Shaping a nanobody against a Sel1 repeat protein

The target is a Sel1 repeat family protein from Oceanospirillales, possibly a single domain of it. Its binding site consists mostly of helices, with a few loop residues. The binder is a 125-residue nanobody, numbered sequentially along its chain rather than by an antibody scheme. Every structure and binding outcome here is computed, and none is measured.

Target sequence: MKYLLILLITLFFPTVSFGETKESMCLSYVAITGNIKKAHEYQPCLDASDLGIGSAQYSVGMSYGYAGKNDLEERYYRLAANNSNIAAYLSLGHVLRENSPWKAIYWYQRYAATKADGYGYAAILISNLFSELGDASQAEYWLEVCKLSPYKGCTNAYNKKL

Starting binder: QVQLVESGGGSVQAGGSLRLSCAASGKTFFTYFMGWFRQAPGKEREGVAALLISSPRTYYADSVKGRFTVSLDNAKNTVYLQMNSLKPEDTALYYCAAILVFPPRRDDKGDDDYWGQGTQVTVSA

Computed backbone of the complex, before any changes:
Amino acid sequence: MKYLLILLITLFFPTVSFGETKESMCLSYVAITGNIKKAHEYQPCLDASDLGIGSAQYSVGMSYGYAGKNDLEERYYRLAANNSNIAAYLSLGHVLRENSPWKAIYWYQRYAATKADGYGYAAILISNLFSELGDASQAEYWLEVCKLSPYKGCTNAYNKKL
Amino acid sequence: QVQLVESGGGSVQAGGSLRLSCAASGKTFFTYFMGWFRQAPGKEREGVAALLISSPRTYYADSVKGRFTVSLDNAKNTVYLQMNSLKPEDTALYYCAAILVFPPRRDDKGDDDYWGQGTQVTVSA
């Protein structure tokens, strides 16, 4: 009696729990096929994005970028950033820098604040934007942040003109 | 720009092992996925194994699951492919590839921009 009940419980639970998550299906599709350009057409990626999975949202955003759908690209990067995907911080900076340079600075600063390996690169991008906006003090500050990092490309267009 | 250089290919008998290396240089902090693809003579290029750089999740083609292991050495910017229990059908030119955080250009041909030159793996019966 006791062992029969235990056996039934174990048989019931394994049959309920099988299946691949929408996140795993999306990221496996991107990683193994290398088909990031189609992620916005792959239903498991859309489903994972609707569930708030930042890596899926970022992958869909990149996919729309390849398709030239700039508004959708930015929208999905914002979703991913709101779900703590730090790659989206850099990509938001990039897509916003021409038309919304203050917003681009904000997102690059968010990336630099994570202390990710690319923080020096973000710092030089911030310095360049402040130079373009005419804020030499902030441009110099962020150039110095870059120079204190391991990044070796700490030269901005402002300094080249000098 | 990211440059990828593969090494570690060679000839082995069936059941043998090889370890491939892919050394990345340049702006490597942009890397989102790194992985391995292969192309056998007369066949289309196919994905083998990859990892997500920011969260060390790994992904494998069904044909290599349990035999191949992909790993990352962040300090060296190097991705490895450990290939065990090799079979003649694993014979191919193996390429390292990277998907970056910033797409290179919207009119770019895509994945081809960030590929290594390839390293040959030959498995004899």

At the start, the binder's CDR1 touches target residues including V30, Y58 and Y121. CDR2 lies along the target helix running from E23 to I32, and CDR3 reaches the target's Y66, E73 and A87 to H94. Each candidate makes its replacements in the best design so far, initially this starting binder.

Could F to V at position 29, V to Y at position 101 and P to D at position 103 cost the binder some of its grip? Yes, the predicted grip loosens greatly. Binder F29 originally rests against target D117, G118, Y121 and Y151, V101 hydrogen-bonds through its backbone to target Y58 and S91, and P103 touches target Y66. The candidate has no reliable pose, so no single replacement can be blamed, and all are dropped.

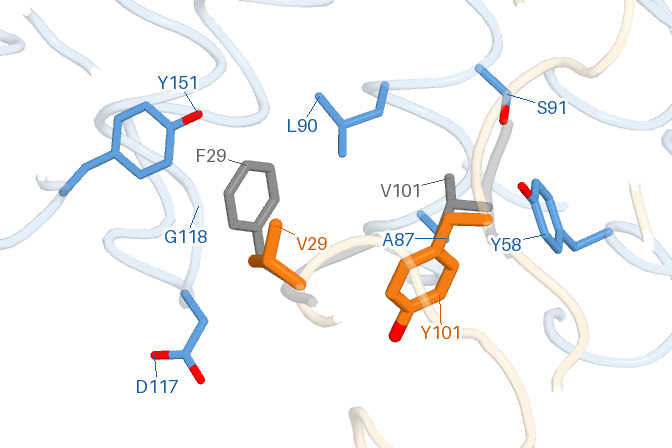
V to Y at 101 and F to V at 29 near target Y58, A87, D117 and Y151, with old side chains gray, new ones orange and target residues blue. In every panel, a dashed line is a polar contact in that particular model; only those that persist from model to model count as bonds in the text.

Do K to L at position 27, F to L at position 102 and K to Q at position 109 raise, lower or preserve binding? They lower predicted binding sharply. Binder F102 starts against target L90, H94 and Y121, while K27 only grazes the target and K109 makes no lasting contact. Losing the aromatic ring may matter, but the replacements come together and yield no dependable pose. The starting binder stays.

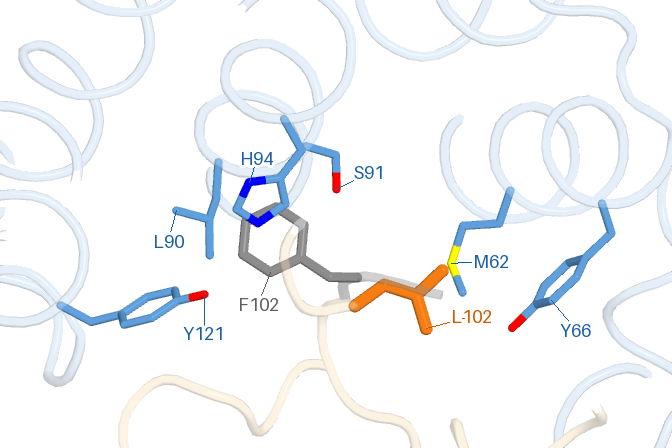
F to L at 102, with target M62, L90, H94 and Y121.

Do V to I at position 101, F to P at position 102 and R to K at position 105 make the binder stick better? Yes, predicted binding improves. In CDR3, I101 gives up valine's backbone hydrogen bonds but touches target L90 as well as A87. P102 sits on target M62, away from the former phenylalanine site, and K105 loses arginine's faint contact with target Y66. Binder P103 also leaves Y66, which D112 now hydrogen-bonds, and binder P104 meets target H94. The loop seems to settle differently, though no replacement can be credited alone. All three are carried forward.

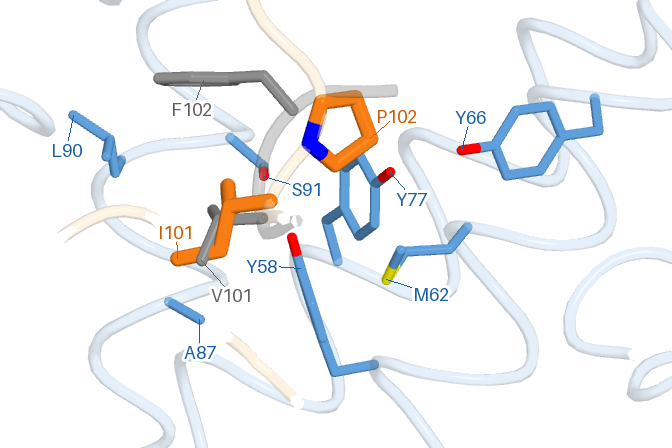
V to I at 101 and F to P at 102, with target Y58, M62, A87 and L90.

Could L to Y at position 52 weaken the binder's hold? Yes, the predicted hold weakens. In CDR2, leucine just brushes target L27 and S55. Tyrosine presses on L27, but binder F30 loses a contact with target L90. The bulkier ring may nudge neighboring CDR1 out of place, and it is not kept.

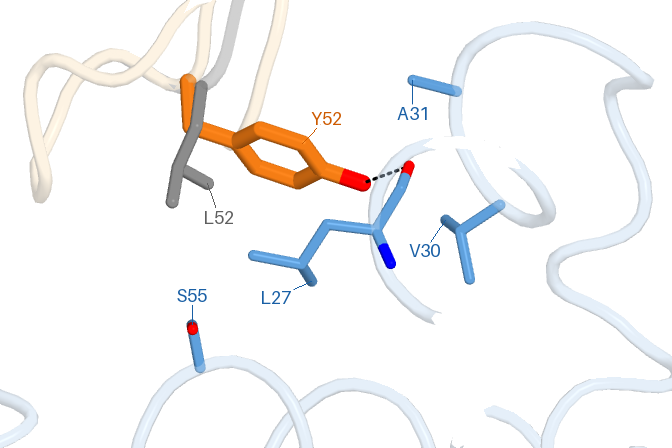
L to Y at 52, with target L27, V30, A31 and S55.

Does P to S at position 104 raise, lower or preserve binding? It roughly preserves predicted binding. Both residues lie against target H94, suggesting that this CDR3 contact does not need proline's ring. With no clear gain, proline stays.

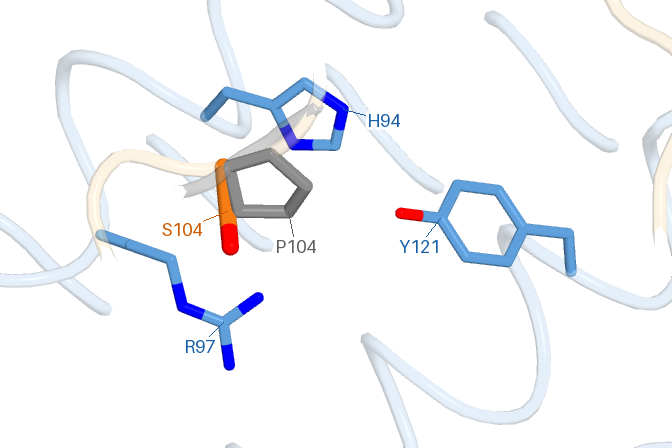
P to S at 104, with target H94, R97 and Y121.

Does F to R at position 33 help the binder stick? No, predicted binding becomes far worse. This CDR1 phenylalanine covers target L27, V30 and A31. Arginine keeps only A31, adding a hydrogen bond to its backbone, while binder F30 trades target L90 for Y151. A charged group is probably a poor cover for this nonpolar patch, and F33 remains.

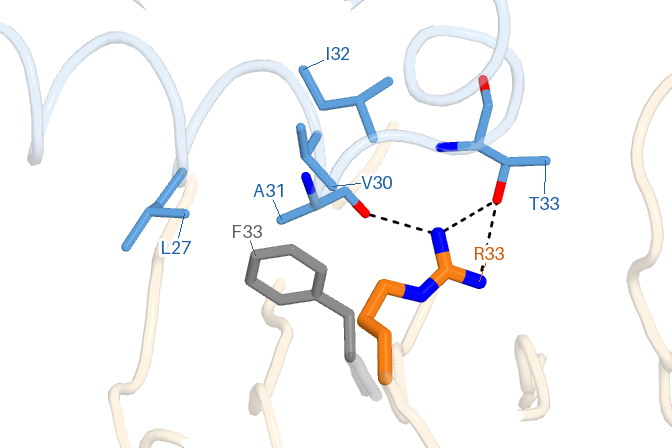
F to R at 33, with target L27, V30 and A31.

Could P to R at position 102 cost the binder some grip? Yes, the modelled grip loosens greatly. Proline sits on target M62, whereas arginine lies against target Y66, and binder R106 loses its salt bridge to target E73. A long, flexible, charged residue may disturb a loop shape that proline holds. The replacement is discarded.

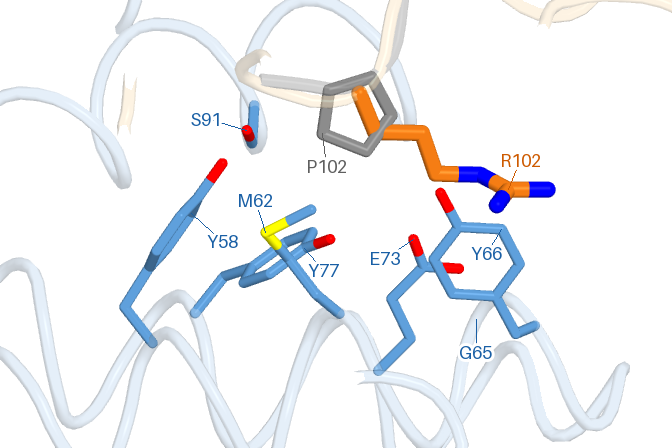
P to R at 102, with target M62, Y66 and E73.

Does F to N at position 29 raise, lower or preserve binding? It lowers predicted binding. The CDR1 ring spans target D117, G118, Y121 and Y151, but asparagine reaches only D117, hydrogen-bonding to its backbone. CDR2 gains target I86 but loses contacts with target S28 and A31. The new bond apparently cannot make up for broad aromatic packing, so F29 stays.

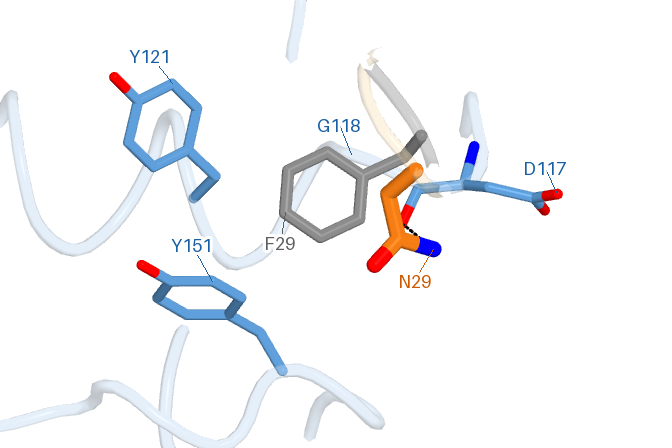
F to N at 29, with target D117, G118, Y121 and Y151.

Do F to L at position 30, Y to D at position 32 and R to S at position 106 make the binder stick better? No, predicted binding stays about where it is. Binder L30 keeps target Y121 and swaps L90 for G118. D32 loses tyrosine's hydrogen bonds to target S55 and S59 and its packing on Y58 and M62, while S106 loses the salt bridge to target E73. The pose shifts, and new contacts, including a hydrogen bond from binder S54 to target N85, may compensate. The candidate is not adopted.

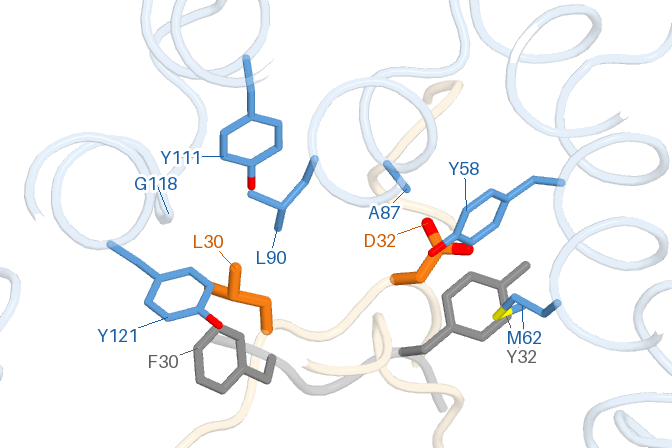
Y to D at 32 and F to L at 30, with target Y58, M62, G118 and Y121.

Could T to I at position 31 loosen the binder's grip? No, the predicted grip tightens. Neither residue touches the target consistently. Next door in CDR1, Y32 gains target A87 and F30 loses target L90. An effect on loop shape is possible, but the contacts do not clearly explain the gain. This candidate becomes the best design so far.

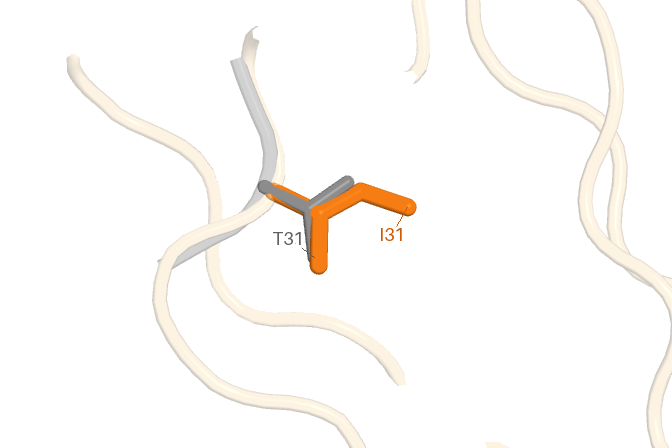
T to I at 31, with no target residue close enough to draw.

Does G to D at position 110 raise, lower or preserve binding? Predicted binding is essentially preserved. Neither residue at this CDR3 position makes lasting contact with the target. Binder R106 gains a hydrogen bond to target Y77 without evident benefit, and glycine is retained.

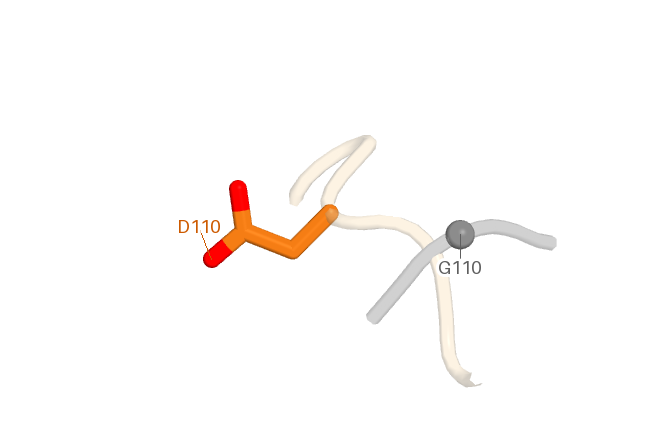
G to D at 110, with the old binder laid onto the new pose and no target residue close enough to draw.

Do I to G at position 99, P to I at position 102 and D to P at position 107 improve sticking? No, predicted binding is much worse. Beforehand, binder I99 grazes target V30, P102 rests on target M62, and D107 has no regular partner. Each replacement alters backbone freedom, so CDR3 may lose its shape, but no trustworthy pose emerges to show this. None is kept.

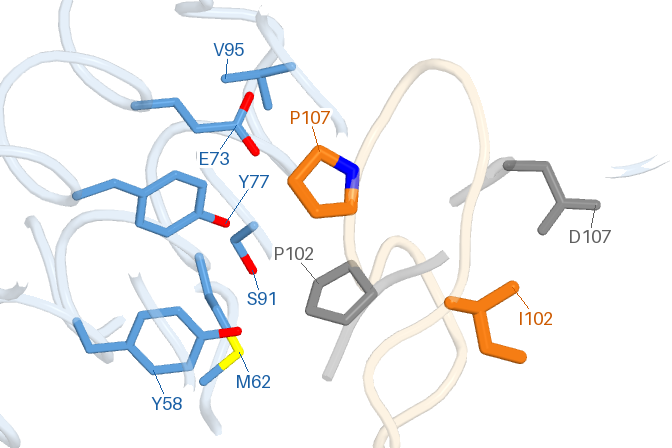
P to I at 102 and D to P at 107, laid onto the earlier design's pose, with target M62, E73 and Y77.

Could I to L at position 101 cost the binder some of its hold? Yes, the predicted hold slackens. Isoleucine lies against target A87 and L90, while leucine meets target Y58 instead. Binder Y32 also loses A87, though it gains a hydrogen bond to target S59. The isomers are similarly hydrophobic, so isoleucine's branching near the backbone probably fits better, and it stays.

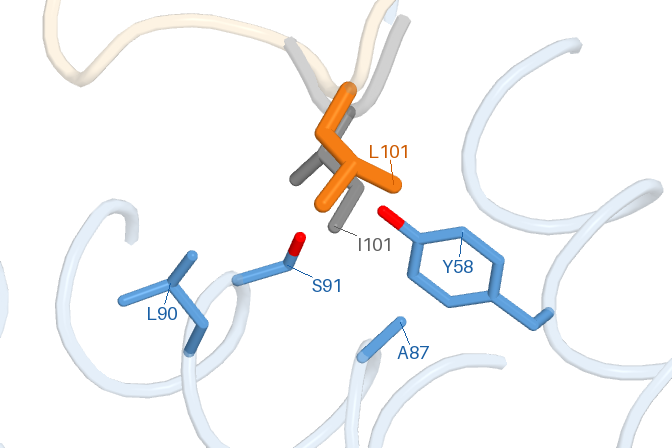
I to L at 101, with target Y58, A87 and L90.

Does I to E at position 101 raise, lower or preserve binding? It lowers predicted binding greatly. Glutamate keeps target A87 but loses L90, and the pose shifts. Despite new contacts elsewhere, binder F29 leaves target D117 and G118, and Y32 loses its hydrogen bond to the backbone of target S55. A charge is likely costly in this nonpolar spot, and the candidate is dropped.

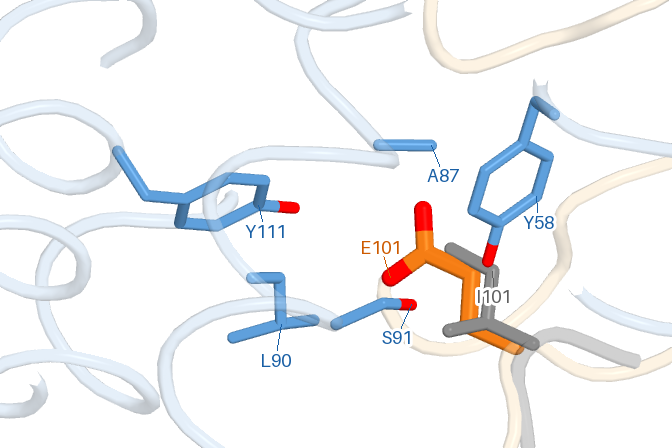
I to E at 101, with target Y58, A87, L90 and S91.

Does P to L at position 102 make the binder stick better? No, it makes predicted binding worse. Like arginine, leucine leaves target M62 for Y66, and a hydrogen bond gained between binder Y32 and target S59 does not offset the change. Since an uncharged residue also falls short, proline's compact, rigid shape seems to matter. P102 stays.

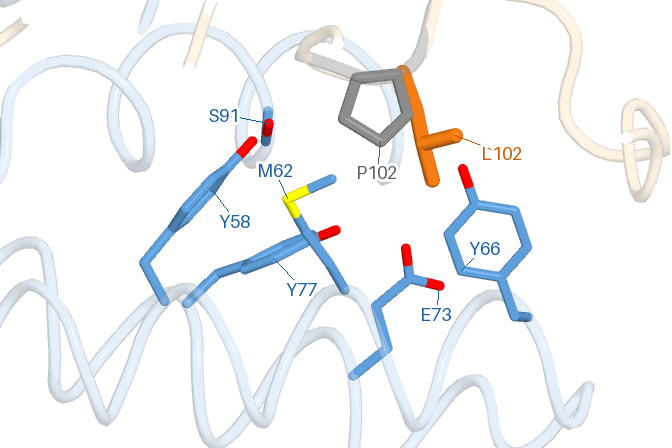
P to L at 102, with target M62 and Y66.

Could Y to H at position 59, P to A at position 103 and D to S at position 108 cost the binder some grip? Yes, the computed grip loosens. In CDR2, histidine keeps target L27 and S28 and adds hydrogen bonds to S24 and S28, but loses tyrosine's contact with I32. Binder F37 and A50 also lose target T33 and A31, respectively. Position 103 still only grazes target H94, and 108 stays out of steady contact. Lost packing may outweigh the new bonds, though the replacements cannot be separated. None is carried forward.

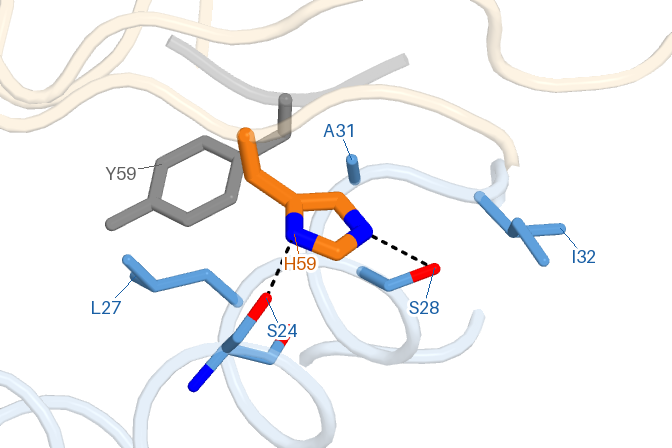
Y to H at 59, with target S24, L27, S28 and I32.

The best design overall carries T to I at position 31, V to I at position 101, F to P at position 102 and R to K at position 105. Its predicted binding is far better than the starting binder's, and its modelled interface is moderately confident.

Final binder: QVQLVESGGGSVQAGGSLRLSCAASGKTFFIYFMGWFRQAPGKEREGVAALLISSPRTYYADSVKGRFTVSLDNAKNTVYLQMNSLKPEDTALYYCAAILIPPPKRDDKGDDDYWGQGTQVTVSA

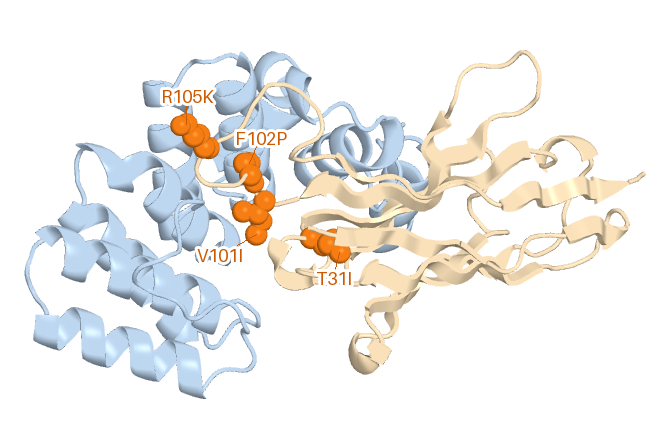
The whole final complex, with the target pale blue, the binder pale orange and side chains that differ from the start as orange spheres.

For this target, the predictions favor well-fitted nonpolar packing. They favor aromatic rings at binder position 29, beside target Y121 and Y151, and at 33, over target L27, V30 and A31. In CDR3 they favor isoleucine at 101, against target A87 and L90, and proline at 102, on target M62. Isoleucine at 31 helps without steady contact, and tyrosine at 59 is worth keeping, on less direct evidence. Binder Y32 and R106 make polar contacts but can be replaced together with F30 at little predicted cost, and positions 104 and 110 tolerate the replacements tried. The predictions argue against charges at 33, 101 and 102, leucine at 101 or 102, tyrosine at 52, and trading broad packing for an extra hydrogen bond.